The target was a DUF2703 domain-containing protein from Chloroflexota.

Target sequence: MEVTMVLTELGKKYHDDIRKLLRESLAEAGLPDQPVEETMIRNDEEALPTKCLGSPTIRIDGFDVEYMEREPDERSAGVRYFNTMAGWKPIPEKGMLVRALQRAKERDQGK

Starting antibody Fv, with heavy (HC) and light (LC) chains each numbered sequentially: VH: EVQLQQSGPELEKPGASVKISCKASGYTFTNYMMNWVKQSNGKSLEWIGNINLLKDRISYNQKFKGRATLTVDKSSSTAYMQLKSLTSEDSAVYYCARGNLLRGILDYWGQGTTLTVSS VL: DIQMTQSPASLSASVGETVTITCRASKNVDIILAWYQQKQGKSPQLLVYNADELAEGVPSRFSGSGSGTQFSLKINSLQPEDFGSYYCQHFGGDTSTFGGGTKLEIK

This is the structural model for those sequences.
């Protein structure tokens, strides 16, 4: 399982909360020691090669945690919003992360 | 190369219905939201509603709920807004606008469709 | 259920002046606020999103600021092409609300 996260300078206000949420989600999914590959970018020029959708961009086995295979084509270093039950938020729901991790865990067990 | 091409001007009588179209090109239609906005007297902007095409969810401004109906034809990349029980208060310019799923902004707008409702 | 109160409703200024337009939200909207410019006879165009990020191609004399309930759009060194109307907008995921608009006239 590969867990990657792209964070951006423009989203720095949320970095600590996002990191904490991802660690909590990993622990809840039974993966407390799963490494997270974090990449920090500064601007839109760096968003293209890193495939950044905005801060944060979290992918599990290359699939975005919100949109999966149907992610938008746009690339940006700005703040990214998630469509949550509480409305549009710059931090994903824990449930979204836990579900994405559990699906990936089940795929690895079926190998 | 993103374009939103709206249908032409409409002239209607009170009590009638109208259906305005918005043909999208230059992007993946189902990866965005399509919004509809009313502009009265060349000034006031009012959001009518949107369709989230990725999640197939329709949301309406409460003011327009029950009178406005938003639909799409995914095969032709065309969005529609139908407004029924027209009054003179519905005379306005109506825009479609693409909603960005990542940022919640209306980043591309159609040219507008003028609706005139008169006796 | 969020209301956006925009002020002033109209503003006259000379080329080269600096102007500020404000937008107040009835509830905390964090930074989820955009600004649009509409020139006469044209569709609105995005200027600013996430309260302070300029859209592509927008001149640096424009700047947005604020968070929570109070937001501003500032235009430094006003140019003739800046004449028109300006709108703030909040998008709450399922709903959207516009401010009442500000008409900027060049003296």
């Amino acid at each position: 399982m590969e867990v990657t996260m792209v964070l951006t300078e423009l989203g720095k206000k949320y970095h600590d909360d996002i990191r904490k949420l991802l660690r909590e989600s990993l622990a809840e999914a039974g993966l407390p020691d799963q490494p997270v590959e974090e990449t920090m970018i500064r601007n839109d020029e760096e968003a293209l090669p890193t495939k950044c959708l905005g801060s944060p961009t979290i992918r599990i086995d290359g699939f975005d945690v919100e949109y999966m295979e149907r992610e938008p084509d746009e690339r940006s270093a700005g703040v990214r919003y998630f469509n949550t039950m509480a409305g549009w938020k710059p931090i994903p729901e824990k449930g979204m992360l836990v579900r994405a991790l559990q699906r990936a865990k089940e795929r690895d067990q079926g190998k | 190369e993103v374009q939103l091409q709206q249908s032409g001007p409409e002239l209607e009588k009170p009590g009638a219905s109208v259906k305005i179209s918005c043909k999208a090109s230059g992007y993946t239609f189902t990866n965005y939201m399509m919004n509809w906005v009313k502009q009265s007297n060349g000034k006031s902007l009012e959001w009518i509603g949107n369709i989230n095409l990725l999640k197939d969810r329709i949301s309406y401004n409460q003011k327009f709920k029950g009178r406005a109906t938003l639909t799409v034809d995914k095969s032709s990349s065309t969005a529609y807004m139908q407004l029924k029980s027209l009054t003179s208060e519905d005379s306005a310019v109506y825009y479609c606008a693409r909603g960005n799923l990542l940022r919640g902004i209306l980043d591309y707008w159609g040219q507008g469709t003028t609706l005139t409702v008169s006796s | 259920d969020i209301q956006m109160t925009q002020s002033p409703a109209s503003l006259s200024a000379s080329v080269g002046e600096t102007v500020t337009i404000t937008c107040r939200a009835s509830k905390n909207v964090d930074i989820i606020l955009a600004w649009y410019q509409q020139k006469q006879g044209k569709s609105p165009q995005l200027l600013v999103y996430n309260a302070d990020e300029l859209a592509e191609g927008v001149p640096s004399r424009f700047s947005g600021s604020g968070s929570g309930t109070q937001f501003s759009l500032k235009i430094n060194s006003l140019q003739p092409e800046d004449f028109g109307s300006y709108y703030c907008q909040h998008f709450g995921g399922d709903t959207s609300t516009f401010g009442g608009g500000t008409k900027l006239e060049i003296k």

Every structure and binding effect described here was computed, not measured.

## Variant 1

HC Leu102 went to Tyr, HC Gly104 to Thr and LC Phe91 to Gln. The leucine had nestled against target Leu53, Pro72 and Arg80, with a backbone hydrogen bond to Tyr81. The phenylalanine had rested on target Trp88, which the glycine grazed.

The variant was inferior by the score to the starting design, which remained the incumbent. No reliable binding geometry emerged to explain why.

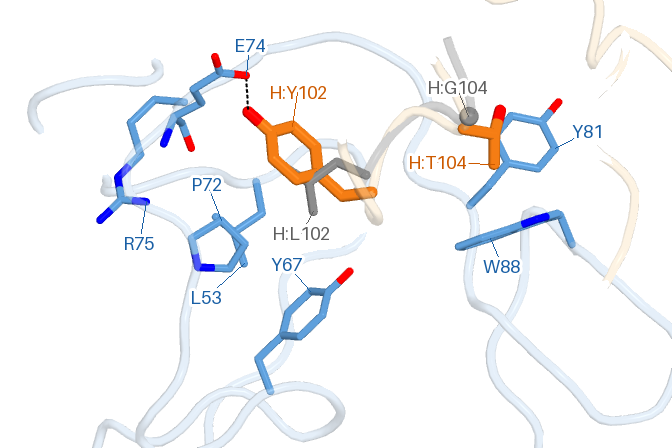
HC Leu102 to Tyr and Gly104 to Thr (old side chains gray, new orange), with target residues including Leu53, Tyr81 and Trp88 (blue). These views use one predicted model apiece and draw its polar contacts as dashes; only those that persist from model to model count as bonds in the text.

## Variant 2

The mutations were HC Leu54 to Tyr, HC Leu102 to Trp and LC Ile32 to Val. HC Leu54 had touched target Tyr67 and Arg70, and LC Ile32 target Tyr81 and Trp88.

Together they were predicted to diminish binding. The complex could not be modelled confidently, though tryptophan may have been too bulky for the leucine's site.

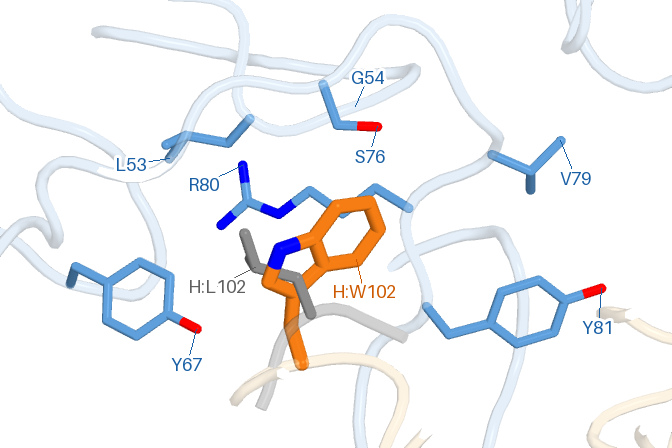
HC Leu102 to Trp, with target Leu53, Tyr67, Arg80 and Tyr81.

## Variant 3

HC Leu102 to Lys and LC Ile32 to Gly replaced side chains lying against target Leu53 and Tyr81, respectively.

A weaker binder was expected, and its placement was uncertain. Putting a charge in one hydrophobic contact while deleting another plausibly cost binding.

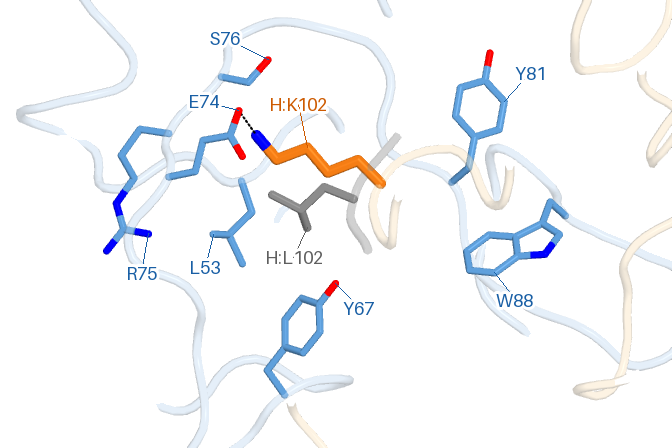
HC Leu102 to Lys, with target Leu53, Glu74 and Tyr81.

## Variant 4

HC Leu102 to Phe came with HC Asn52 to Phe and LC Gly92 to Leu. The asparagine had brushed target Asn83, and the glycine target Gly87 and Trp88.

Predicted binding was about unchanged, so the incumbent stayed. HC Phe102 kept the leucine's contacts and added target Tyr67, while HC Phe52 met target Tyr67 and Asn83. LC Phe91 lost its packing against target Trp88, perhaps offsetting these gains.

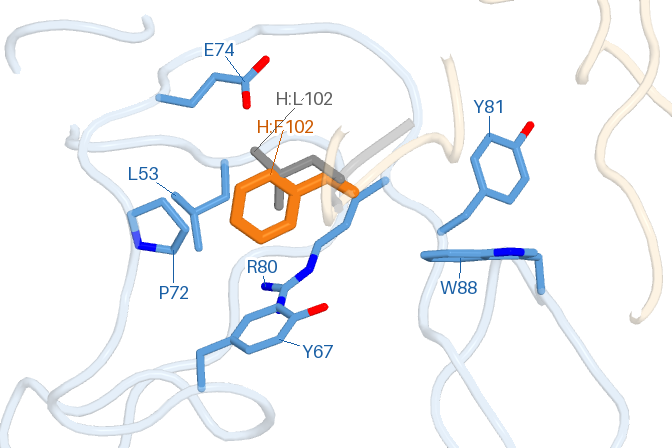
HC Leu102 to Phe, with target Leu53, Tyr67, Pro72 and Arg80.

## Variant 5

This variant combined HC Leu54 to Phe, LC Val29 to Ile and LC Glu53 to Lys. The leucine had lain against target Tyr67 and Arg70, the valine had no stable contact, and the glutamate had skimmed target Leu10, Gly78 and Val79.

It was superior by the score and became the incumbent. HC Phe54 kept the same partners, LC Ile29 still had none, and LC Lys53 just reached target Asp44. Likely contributors were the broader aromatic surface and the charge reversal near an acid.

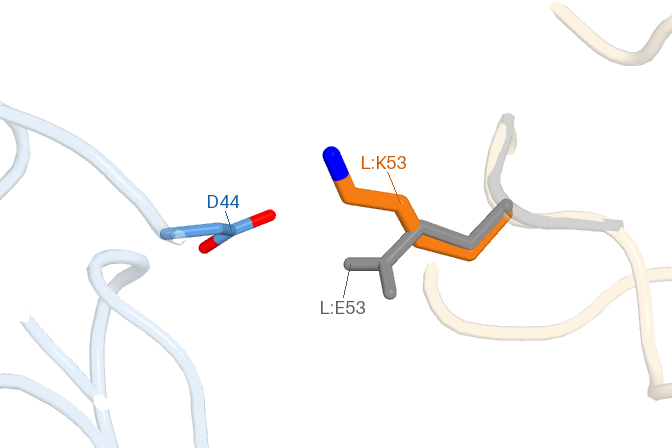
LC Glu53 to Lys beside target Asp44, with the old binder overlaid on the new pose.

## Variant 6

HC Arg57 went to Asn and LC Asp30 to Asn. The arginine had grazed target Asn83, and the aspartate had hydrogen-bonded to target Tyr81.

The pair was expected to hurt. HC Asn57 bonded to target Asn83 and LC Asn30 leaned on target Leu10, but the binder shifted and HC Arg103 lost its salt bridge to target Glu74. The aspartate may have helped hold the orientation.

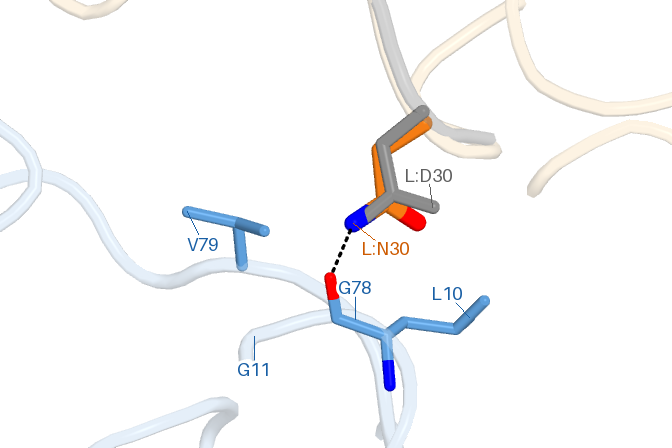
LC Asp30 to Asn near target Leu10 and Val79, with the old binder overlaid on the new pose.

## Variant 7

LC Ile32 to Leu altered a CDR-L1 contact with target Tyr81, and LC Asp94 to Leu a CDR-L3 residue without a steady partner.

These mutations were predicted to boost binding and were carried forward. LC Leu32 stayed on target Tyr81, LC Leu94 covered target Ala86 and Gly87, and LC Gly92 gained a backbone hydrogen bond with target Trp88. Leucine probably settled against this uncharged stretch more readily than a solvated carboxylate, though neither mutation was tested alone.

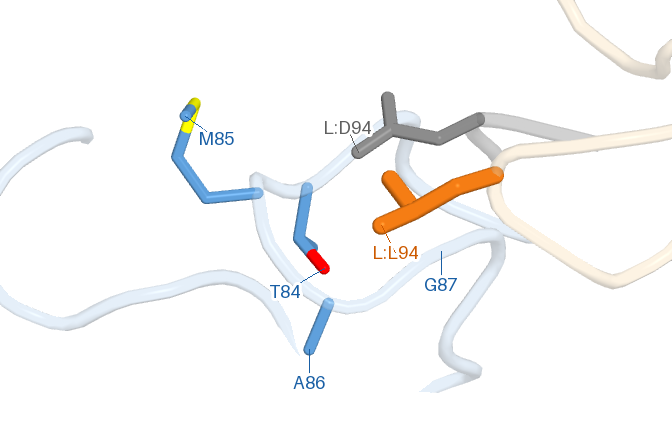
LC Asp94 to Leu, with target Thr84 through Gly87.

## Variant 8

The mutations were HC Asn100 to Ala and LC Gly93 to Asn. HC Asn100 had hydrogen-bonded to target Glu74, and the glycine had lightly touched target Gly87 and Trp88.

By the score the variant was about level, and it was not kept. The bond disappeared, but HC Leu101 gained contact with target Pro72, possibly compensating.

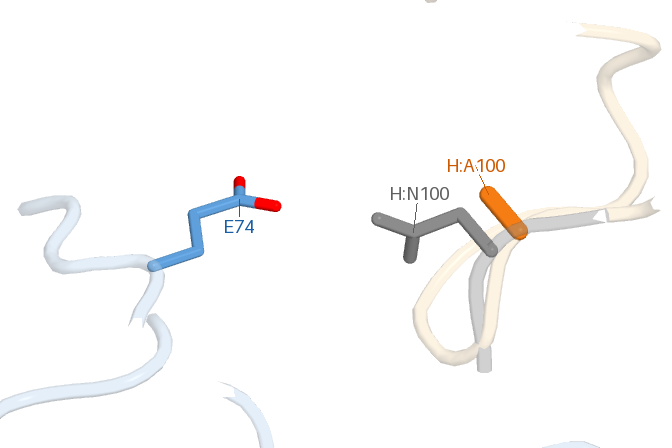
HC Asn100 to Ala, with target Glu74.

## Variant 9

LC Leu32 went to Tyr, LC Gly92 to Arg and LC Gly93 to Ala. The leucine had contacted target Tyr81, and both glycines had bordered target Trp88, the first through its backbone bond.

This set was inferior by the score. LC Tyr32 and Arg92 both engaged target Tyr81, but the backbone bond was lost and LC Asp52 came near target Asp44. That loss and the charge repulsion may have outweighed the new contacts.

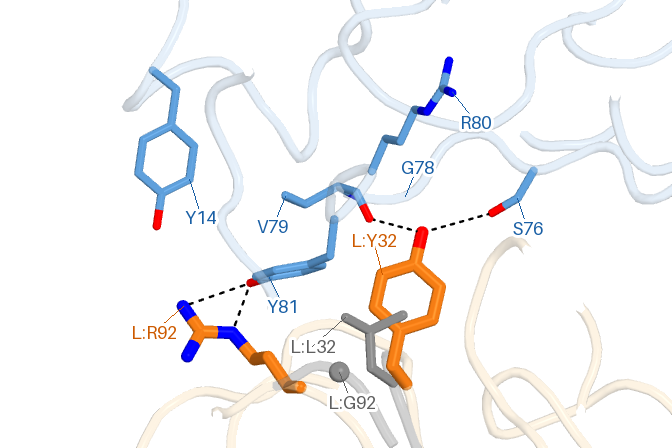
LC Leu32 to Tyr and Gly92 to Arg near target Val79 and Tyr81, with the old binder overlaid on the new pose.

## Variant 10

HC Lys55 to Arg accompanied LC Phe91 to Asn. The lysine had formed a salt bridge with target Glu66 and bonded to the Asn83 backbone. The phenylalanine's backbone had bonded to target Trp88.

Little change in binding was expected, and the incumbent stood. HC Arg55 preserved the salt bridge, while LC Asn91 only brushed target Trp88. The contacts did not explain why the losses cost so little.

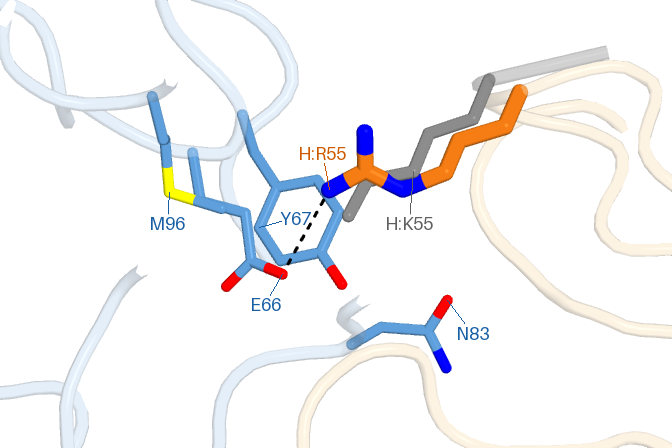
HC Lys55 to Arg, with target Glu66 and Asn83.

## Variant 11

HC Asn100 went to Tyr, LC Gly92 to Tyr and LC Gly93 to Met. The asparagine had bonded to target Glu74, and the glycines had sat beside target Trp88.

The variant was expected to be a far weaker binder. It adopted a different pose, with HC Tyr100 against target Glu74, LC Met93 against target Tyr81 and LC Tyr92 disengaged. The original arrangement probably could not house all three larger side chains.

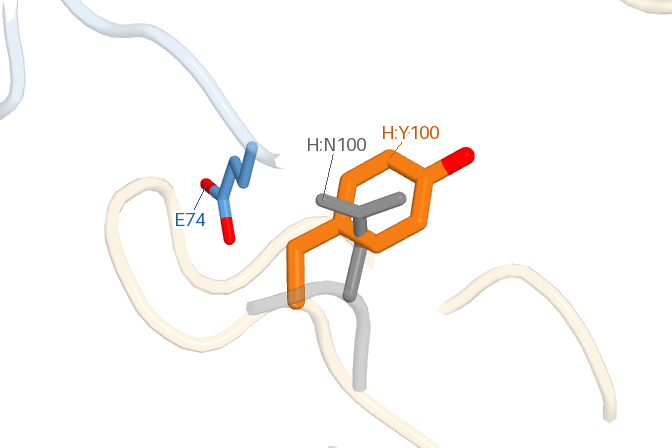
HC Asn100 to Tyr near target Glu74, with the old binder overlaid on the new pose.

## Variant 12

HC Phe54 to Tyr was paired with HC Leu102 to Ile. The phenylalanine had touched target Tyr67, Met68 and Arg70, and the leucine target Leu53, Pro72 and Glu74.

Binding was predicted to diminish. HC Tyr54 added a bond to the target Tyr67 backbone, while HC Ile102 met target Tyr67 and Pro72 but missed Leu53 and Glu74. Branching nearer the backbone may have suited this site poorly.

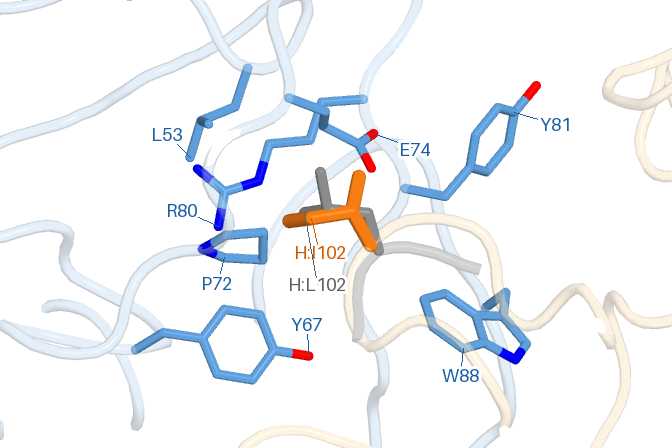
HC Leu102 to Ile, with target Leu53, Tyr67, Pro72 and Glu74.

## Variant 13

HC Phe54 went to Trp and HC Leu101 to Glu. Both had rested against target Tyr67, the leucine also bonding to it through its backbone.

The mutations were expected to hurt greatly, and no dependable pose was found. Burying a carboxylate or crowding in an indole could have been responsible.

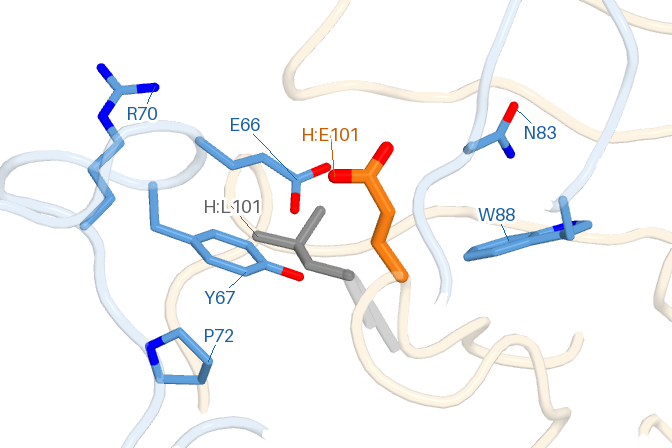
HC Leu101 to Glu, with target Glu66, Tyr67 and Trp88.

## Variant 14

HC Lys55 to Tyr changed the CDR-H2 salt-bridge partner of target Glu66. HC Gly104 to Val changed a CDR-H3 residue that had scarcely reached target Trp88.

Far superior by the score, this variant became the incumbent. HC Tyr55 lay against target Glu66 and hydrogen-bonded to it. HC Val104 contacted target Tyr81 and Trp88, and HC Leu101 also reached that tryptophan. Filling space beside the two aromatic rings plausibly helped, although the mutations were not separated.

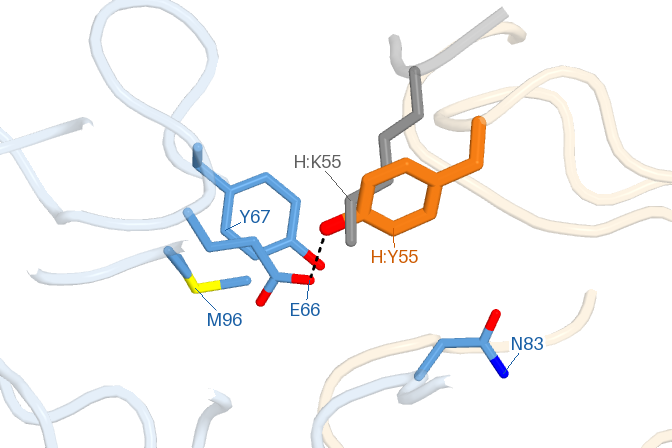
HC Lys55 to Tyr, with target Glu66, Tyr67 and Asn83.

## Variant 15

HC Leu102 went to Phe, HC Arg103 to Ser and LC Asp30 to Arg. Both HC residues had engaged target Leu53. The aspartate had made a salt bridge with target Lys13 and a hydrogen bond with Tyr14.

Predicted binding diminished sharply. The antibody moved to another surface, with HC Phe102 and Ser103 at target Val36 and LC Arg30 paired with target Asp61. Since HC Phe102 had been tolerated in variant 4, the charge changes seemed likelier causes.

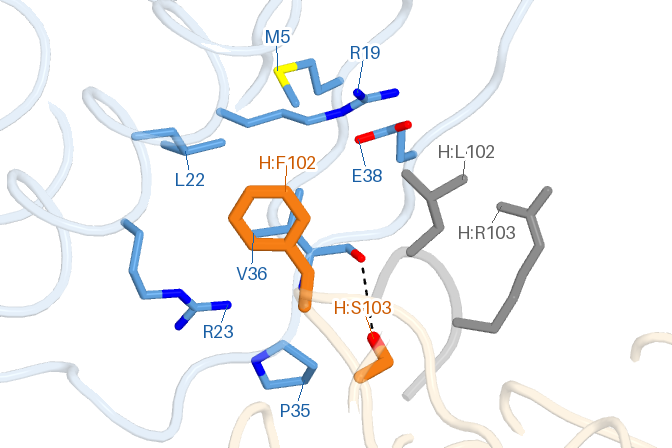
HC Leu102 to Phe and Arg103 to Ser near target Arg19, Leu22 and Val36, with the old binder overlaid on the new pose.

## Variant 16

HC Asn31 to Met and HC Tyr55 to Asp replaced hydrogen-bond partners of target Arg70 and Glu66, respectively.

The variant was expected to bind about equally well and was not adopted. HC Met31 lay along target Arg70 and Pro72, and HC Asp55 bonded to target Asn83. New contacts apparently balanced lost ones, suggesting that the tyrosine was replaceable.

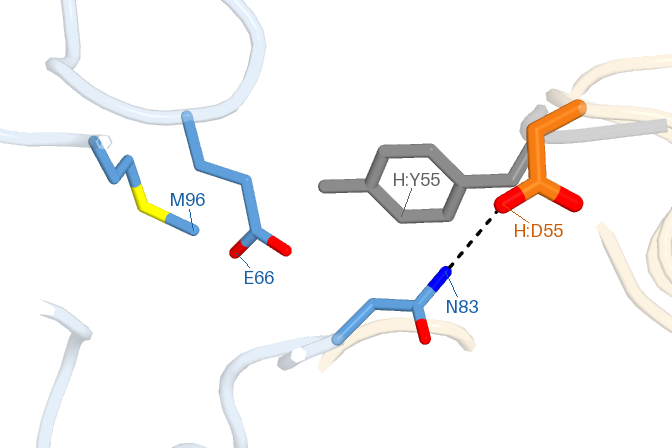
HC Tyr55 to Asp, with target Glu66, Asn83 and Met96.

## Final design and target preferences

Variant 14 was the best overall, far superior to the start by the score. It carried HC Leu54 to Phe, Lys55 to Tyr and Gly104 to Val, plus LC Val29 to Ile, Ile32 to Leu, Glu53 to Lys and Asp94 to Leu.

Final sequence: VH: EVQLQQSGPELEKPGASVKISCKASGYTFTNYMMNWVKQSNGKSLEWIGNINLFYDRISYNQKFKGRATLTVDKSSSTAYMQLKSLTSEDSAVYYCARGNLLRVILDYWGQGTTLTVSS VL: DIQMTQSPASLSASVGETVTITCRASKNIDILLAWYQQKQGKSPQLLVYNADKLAEGVPSRFSGSGSGTQFSLKINSLQPEDFGSYYCQHFGGLTSTFGGGTKLEIK

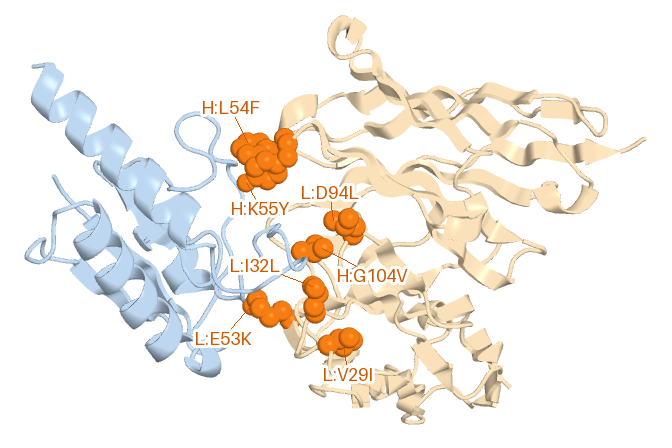
The final complex, with the target pale blue, the binder pale orange and side chains that differ from the start as orange spheres.

The predictions, all from combined mutations, favored a hydrophobic CDR-H3 of moderate bulk: HC Leu102 among target Leu53, Tyr67 and Pro72, HC Leu101 on target Trp88, and HC Val104 against target Tyr81 and Trp88. Around it they favored nonpolar contacts from HC Phe54 and LC Leu32 and Leu94, and complementary charges, with LC Asp30 facing target Lys13 and LC Lys53 facing target Asp44. HC position 55 accepted varied chemistry.

They disfavored variants with charge at HC 101 or 102, Tyr or Trp at HC 54 or 102, Ile at HC 102, loss of LC Asp30, or both LC Gly92 and Gly93 enlarged at once.